# A nanobody against a bacterial cyclic pyranopterin monophosphate synthase

The surface this nanobody covers on bacterial cyclic pyranopterin monophosphate synthase consists mainly of β-strands, where nonpolar side chains lie among charged and polar ones, bordered by loops and a short helix. All structures and outcomes here come from prediction, and none has been checked by a binding measurement.

Target sequence: MSADFTHLDNREHPRMVDVSHKAITERKAVAQAVIRLGQELFELLKEEGSTSKGPVFQTAIIAGIQGAKKASEIIPMCHPLPLSGVEIETELADGLAVLTATVRTTGKTGVEMEALTAASVAALTLYDMCKSVTKGMVIESVHLIHKSGGKSGDYNSASFHQKTNSPGHEDSPPQISNSQNTTPLA

Starting nanobody: QVKLQQSGGGLVQPGGSLRLSCAASESVSNILAMGWYRQAPGNQRELVATIYVGGSTDYADSVKGRFTISRDNAKNTVYLQMNNLEPGDTAVYYCNLLVFSPSSEPESYWGQGTQVTVSS

Numbering runs sequentially along each chain and follows no antibody scheme. Every mutation is in the binder, and each design is made from and compared with the parent, the best design up to that point.

## 1. Proline 106 to aspartate

Pro106 in CDR3 rests against the target's His143. With aspartate there, the design is inferior by the score, and no reliable pose emerges. The proline ring may supply both a packing surface and a backbone constraint that aspartate lacks.

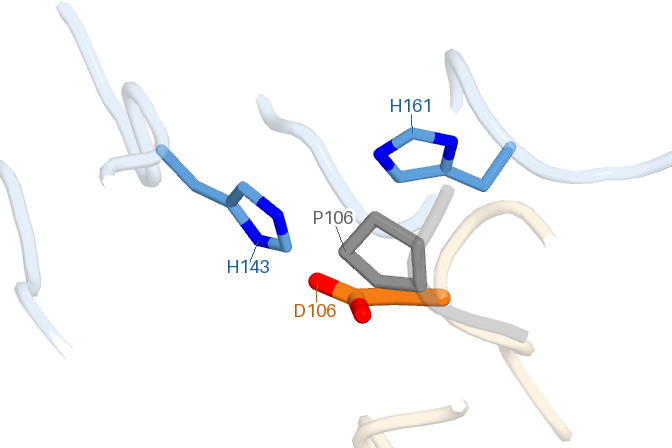
Proline 106 to aspartate near His143 and His161, with the old side chain gray, the new one orange and target residues blue. In every panel, a dashed line is a polar contact in that particular model; only those that persist from model to model count as bonds in the text.

## 2. Asparagine 96 to tyrosine and phenylalanine 100 to tryptophan

In CDR3, Asn96 grazes the target's Ala158, while Phe100 lies on its Val34 and Glu140. This design is expected to be a weaker binder, and its placement is uncertain. Both side chains grow, so crowding is plausible, though neither can be singled out.

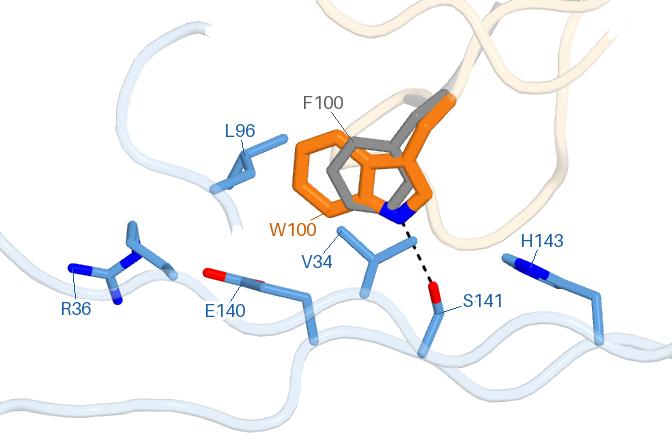
Phenylalanine 100 to tryptophan, with target residues including Val34, Glu140 and Ser141.

## 3. Serine 29 to arginine

Ser29 in CDR1 touches Asp94 on a target loop. Arginine is predicted to stabilize the complex, and this design becomes the parent. The pose shifts, and Arg29 keeps the contact while adding a salt bridge to Asp94. Pairing a long, positive side chain with the carboxylate probably explains the gain.

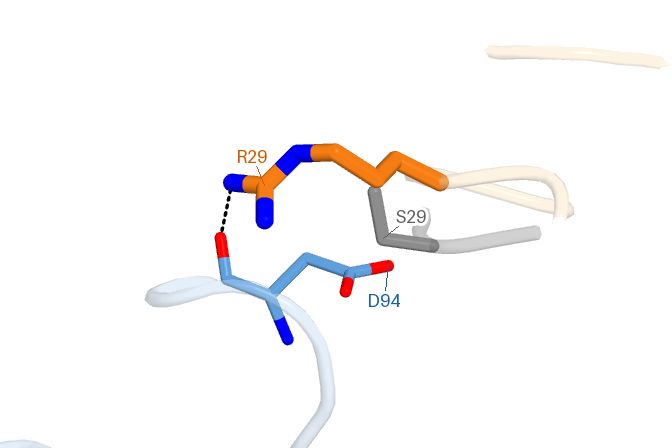
Serine 29 to arginine beside the target's Asp94.

## 4. Tyrosine 52 to glutamate and leucine 98 to serine

Tyr52 in CDR2 covers the target's Val30 and Thr100, and Leu98 in CDR3 meets its Ile145, Ser157 and Ala158. The double mutant is far inferior by the score and cannot be placed with confidence. Small or charged side chains presumably cover these largely nonpolar patches poorly, but the two effects cannot be separated.

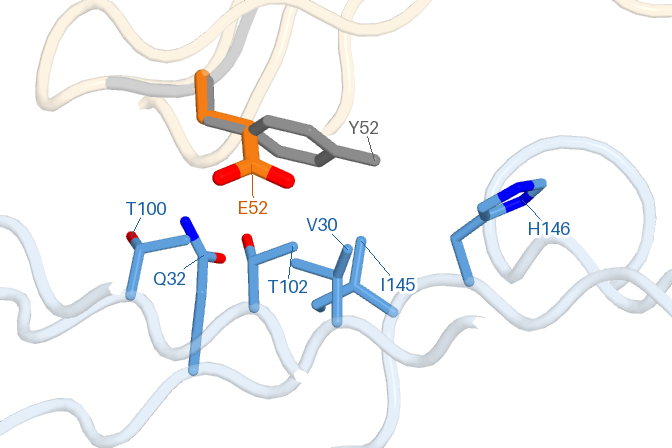
Tyrosine 52 to glutamate, laid onto the parent's pose, near the target's Val30, Thr100 and Ile145.

## 5. Glycine 55 to tyrosine

Gly55 in CDR2 has no consistent contact with the target. Tyrosine here is predicted to destabilize the complex. The ring only brushes the target's Glu91. As the binder moves, Pro106 gains contact with the target's His161, but Leu32 and Leu98 lose their packing on its Gln32 and Ile145. The added bulk seems to cost more elsewhere than it earns locally.

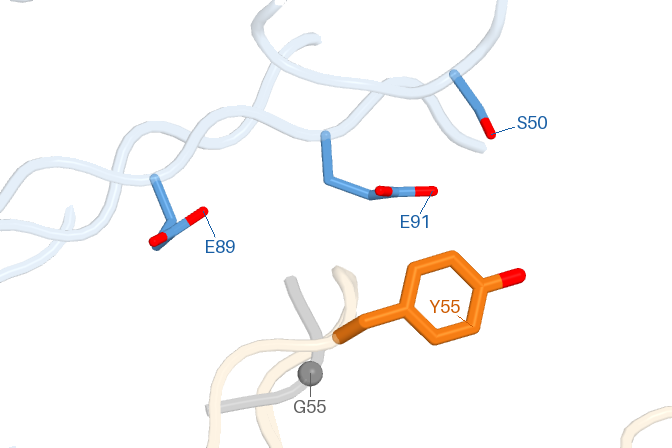
Glycine 55 to tyrosine near the target's Glu89 and Glu91.

## 6. Leucine 32 to tryptophan and tyrosine 52 to asparagine

Leu32 in CDR1 forms a backbone hydrogen bond to the target's Gln32 and packs against Gln32 and Val98. Tyr52 lies on the target's Val30 and Thr100. The model predicts a much weaker binder and finds no dependable pose. Tryptophan may overfill one site, asparagine may underfill the other, or both.

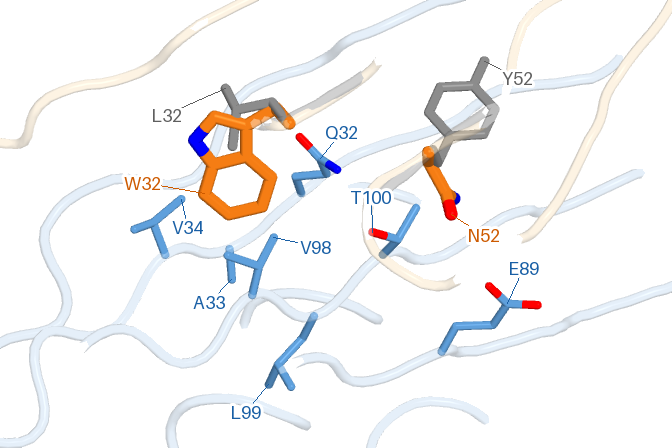
Leucine 32 to tryptophan and tyrosine 52 to asparagine, laid onto the parent's pose, near the target's Gln32, Val98 and Thr100.

## 7. Asparagine 30 to lysine

Asn30 in CDR1 hydrogen-bonds through its backbone to the target's Asp94 and leans on its Leu96. By the score, lysine is inferior, and the binding mode is left unresolved. Despite the nearby acid, a long, charged side chain may fit poorly beside Leu96.

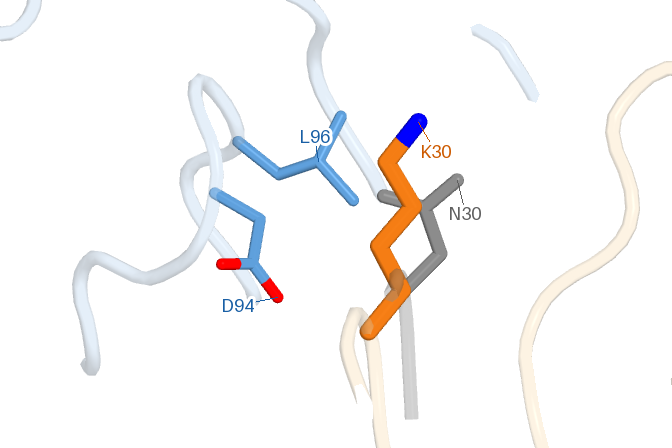
Asparagine 30 to lysine beside the target's Asp94 and Leu96.

## 8. Serine 104 to glycine and glutamate 105 to arginine

In CDR3, Ser104 makes no lasting target contact, and Glu105 touches the target's His161. Together the mutations are expected to give a stronger binder, and both pass into the parent.

Gly104 just reaches the target's Glu140, while Arg105 has no steady partner. In the shifted pose, Ser56 exchanges packing on the target's Glu89 for a hydrogen bond, Phe100 and Pro106 reach its Ser141 and His161, and Leu98 leaves its Ile145. The benefit may be indirect, through loop flexibility or charge, and cannot be assigned to either mutation.

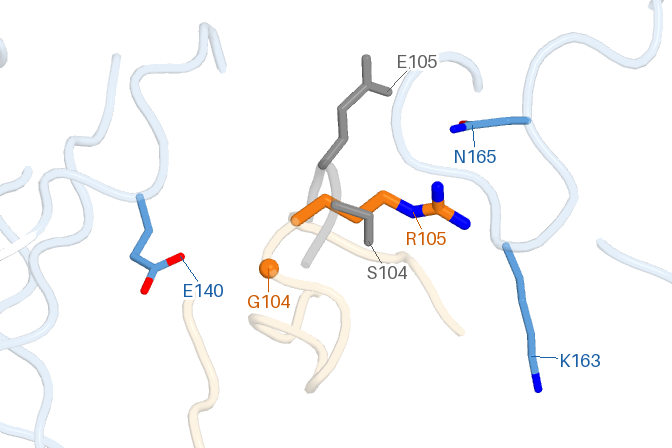
Serine 104 to glycine and glutamate 105 to arginine, with the old binder laid onto the new pose, near the target's Glu140, Lys163 and Asn165.

## 9. Methionine 34 to lysine

Met34 in CDR1 does not steadily engage the target. The lysine design is superior by the score and takes over as parent. Lys34 makes no steady contact either, but the binder resettles, with Leu98 on the target's Ile145 and Ser108 on its Ala158. Meanwhile Tyr37 loses its hydrogen bond to the target's Asn156, and the binder's Lys64 approaches the target's like-charged Arg104. These mixed changes do not clearly explain the gain.

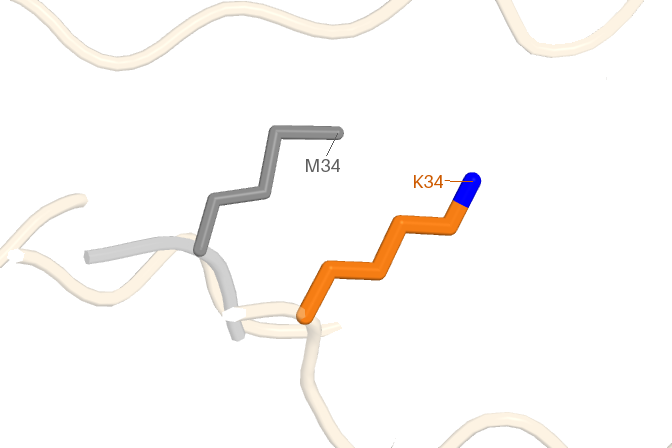
Methionine 34 to lysine, with no target residue close enough to be drawn.

## 10. Tyrosine 109 to glycine

Tyr109 in CDR3 sits against the target's Asn165. Glycine is predicted to destabilize the complex severely, and no trustworthy pose remains. Removing the ring may both erase that contact and loosen the base of the loop.

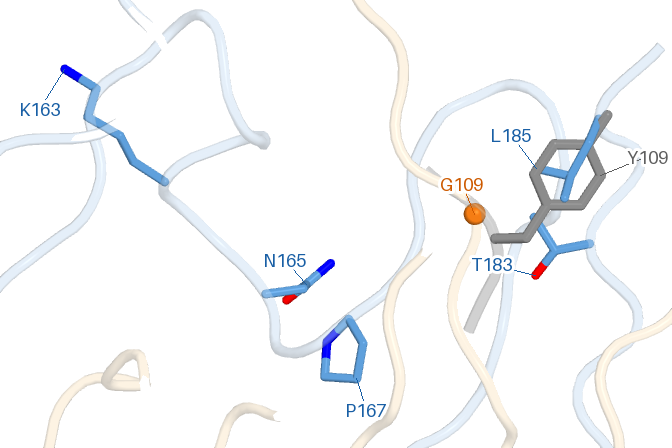
Tyrosine 109 to glycine, with target residues including Lys163, Asn165 and Pro167.

## 11. Leucine 32 to isoleucine

Here the binder's Leu32, which contacts the target's Gln32 and Val98, is exchanged for its isomer. The result is far inferior by the score, with no well-defined pose. Since size and hydrophobicity hardly change, shape is the likely cause: isoleucine branches at the β-carbon, next to the backbone that bonds to Gln32.

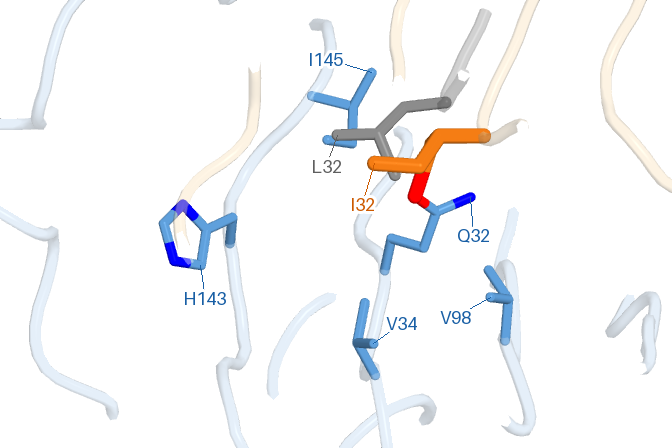
Leucine 32 to isoleucine among the target's Gln32, Val34 and Val98.

## 12. Tyrosine 52 to leucine

The ring of Tyr52 spans the target's Val30 and Thr100. A much weaker binder is expected with leucine, which reaches only Val30. The pose moves, bringing Phe100 onto the target's Leu96 but pulling Val53 off its Val98 and breaking the backbone hydrogen bonds from Asn30 and Gly55 to its Asp94 and Glu89. Considering the glutamate and asparagine designs too, this site appears to need a broad ring, with hydrophobicity alone insufficient.

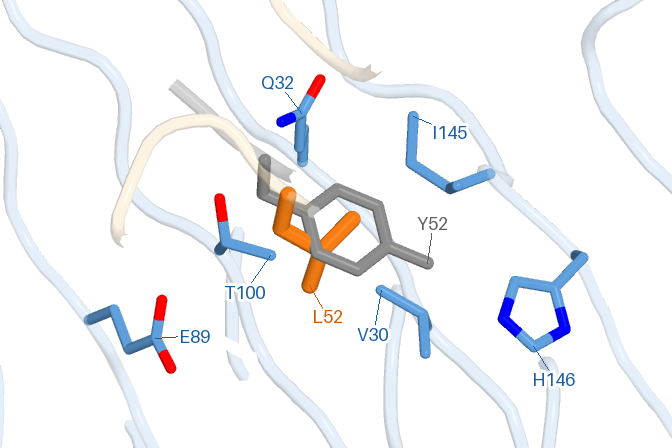
Tyrosine 52 to leucine near the target's Val30 and Thr100.

## 13. Glycine 54 to alanine

Gly54 in CDR2 lightly touches the target's Glu89 and Glu91. Adding a methyl group is predicted to destabilize the complex greatly. Ala54 packs on Glu89, but the binder shifts: Asn30 and Gly55 lose their backbone hydrogen bonds, and Leu32 its packing on the target's Gln32. The loop probably needs glycine to turn or to approach the strand closely.

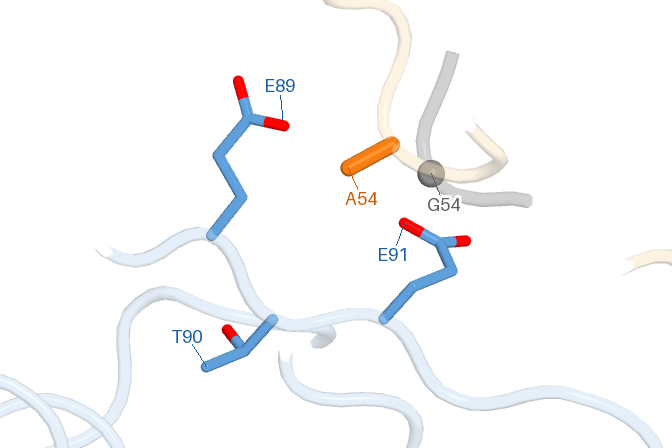
Glycine 54 to alanine beside the target's Glu89, Thr90 and Glu91.

## 14. Serine 56 to leucine and leucine 98 to glutamine

Ser56 in CDR2 hydrogen-bonds to the target's Glu89 through backbone and side chain, while Leu98 rests on its Ile145 and Ala158. This design is far inferior by the score, and its docking is uncertain. Losing the hydroxyl at one site or making the other polar could each be responsible.

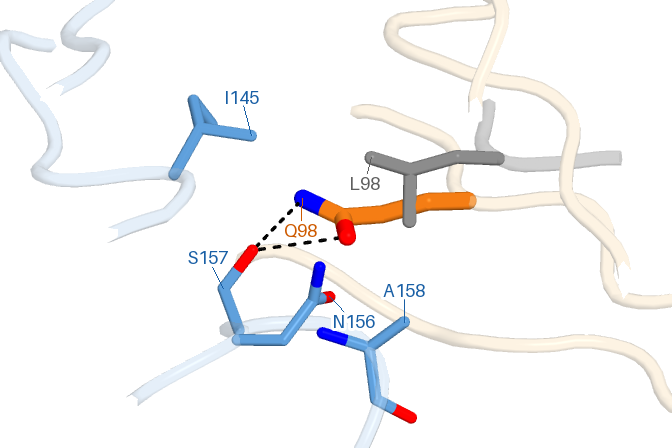
Leucine 98 to glutamine near the target's Ile145, Ser157 and Ala158.

## 15. Phenylalanine 100 to glutamine

The binder's Phe100 lies across the target's Val34, Glu140 and Ser141. Glutamine is expected to make a stronger binder and is carried forward. In an adjusted pose, Gln100 retains the packing on Val34 and hydrogen-bonds to Ser141. This partly polar patch seems better served by a slender amide than by an aromatic ring, consistent with the earlier design containing tryptophan.

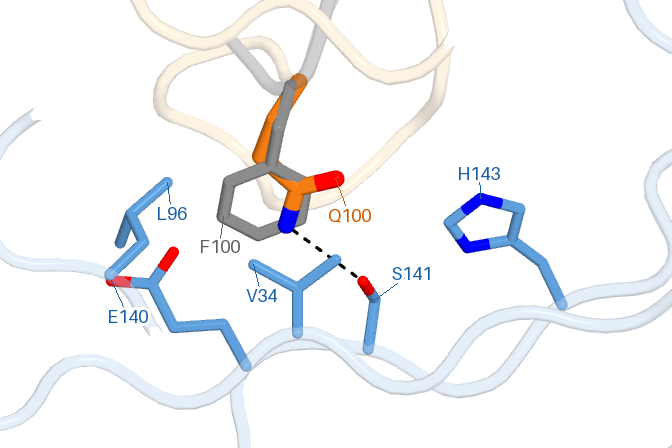
Phenylalanine 100 to glutamine near the target's Val34, Glu140 and Ser141.

## 16. Asparagine 30 to glycine

Asn30 still contacts the target's Asp94 and Leu96. With glycine the score is essentially unchanged, and the parent is retained. The pose shifts and the Leu96 contact disappears, yet the backbone hydrogen bond to Asp94 survives. The backbone apparently matters most here, so removing the side chain is tolerated whereas the longer lysine is not.

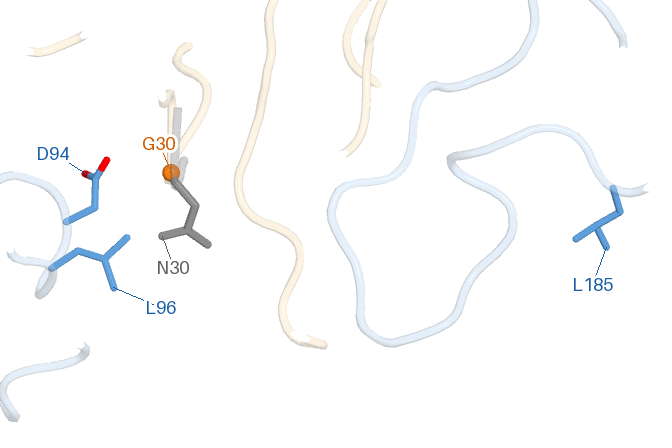
Asparagine 30 to glycine beside the target's Asp94 and Leu96.

## 17. Leucine 32 to valine

Leu32 retains its hold on the target's Gln32 and Val98 in the parent. Valine is predicted to destabilize the complex sharply. It preserves those contacts, but the binder shifts, Gly55 loses its backbone bond to the target's Glu89, and Leu98 parts from its Ser157. Read alongside isoleucine and tryptophan, this suggests that leucine's particular shape helps seat the other loops.

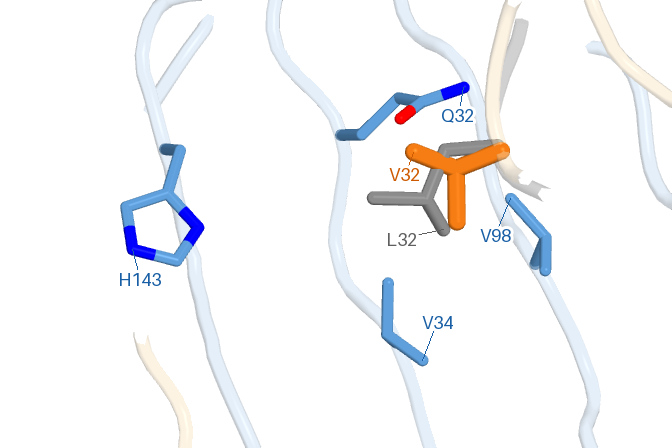
Leucine 32 to valine among the target's Gln32, Val34 and Val98.

## 18. Serine 103 to alanine and serine 108 to asparagine

In CDR3, Ser103 has no regular target partner, while Ser108 packs on the target's Ala158 and hydrogen-bonds to its backbone. The pair is inferior by the score. Ala103 remains unengaged, and Asn108 keeps the packing without the bond. In the altered pose, Leu32 moves its packing from the target's Gln32 to Val34, and Leu98 leaves its Ile145 and Ser157. The missing bond may contribute, although neither mutation is tested alone.

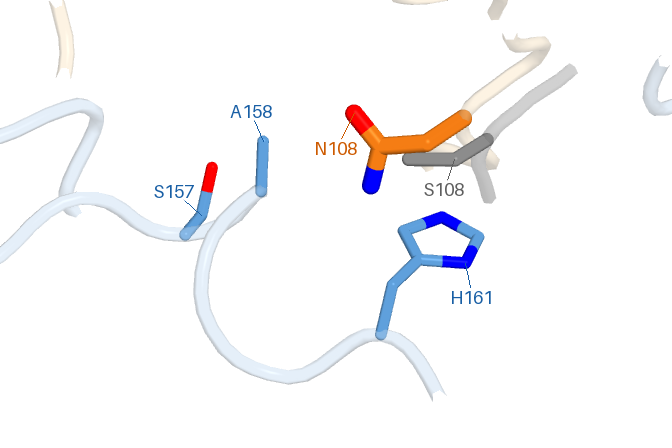
Serine 108 to asparagine near the target's Ser157, Ala158 and His161.

## What the predictions favor

Design 15 is the best overall, far superior to the start by the score and with a confidently predicted interface. It carries Arg29, Lys34, Gln100, Gly104 and Arg105.

Final nanobody: QVKLQQSGGGLVQPGGSLRLSCAASESVRNILAKGWYRQAPGNQRELVATIYVGGSTDYADSVKGRFTISRDNAKNTVYLQMNNLEPGDTAVYYCNLLVQSPSGRPESYWGQGTQVTVSS

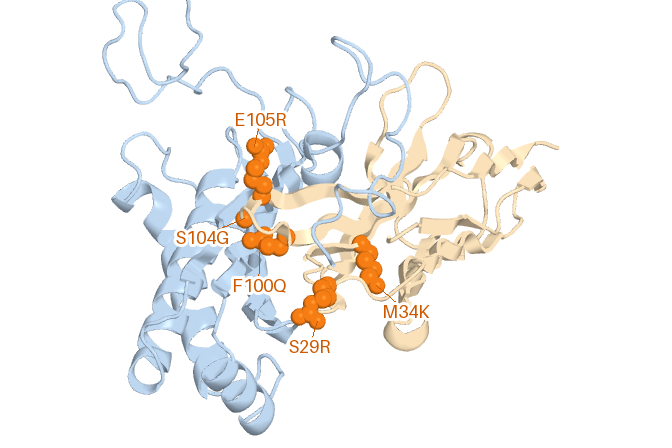
The final complex, with the target pale blue, the binder pale orange and side chains that differ from the start as orange spheres.

On the target's strands, the predictions favor closely fitted side chains: leucine at binder position 32 against Gln32 and Val98, and tyrosine at 52 over Val30 and Thr100. Leucine at 98 against Ile145 is also favored, although the evidence comes only from paired mutations.

Around this core, they favor polar complements: arginine at 29 for the target's Asp94, glutamine at 100 for its Ser141 and, less certainly, serines at 56 and 108 for its Glu89 and Ala158 backbone. The binder's Asp58 pairs with the target's Lys28 but is never varied. Glycines at 54 and 55, proline at 106 and tyrosine at 109 are preferred to the replacements tried, while Lys34 and the Gly104–Arg105 pair seem to help indirectly.

The changes the predictions disfavor are β-branching at 32, loss of the ring at 52 or 109, added bulk in the CDR2 turn, lysine at 30 and aspartate at 106.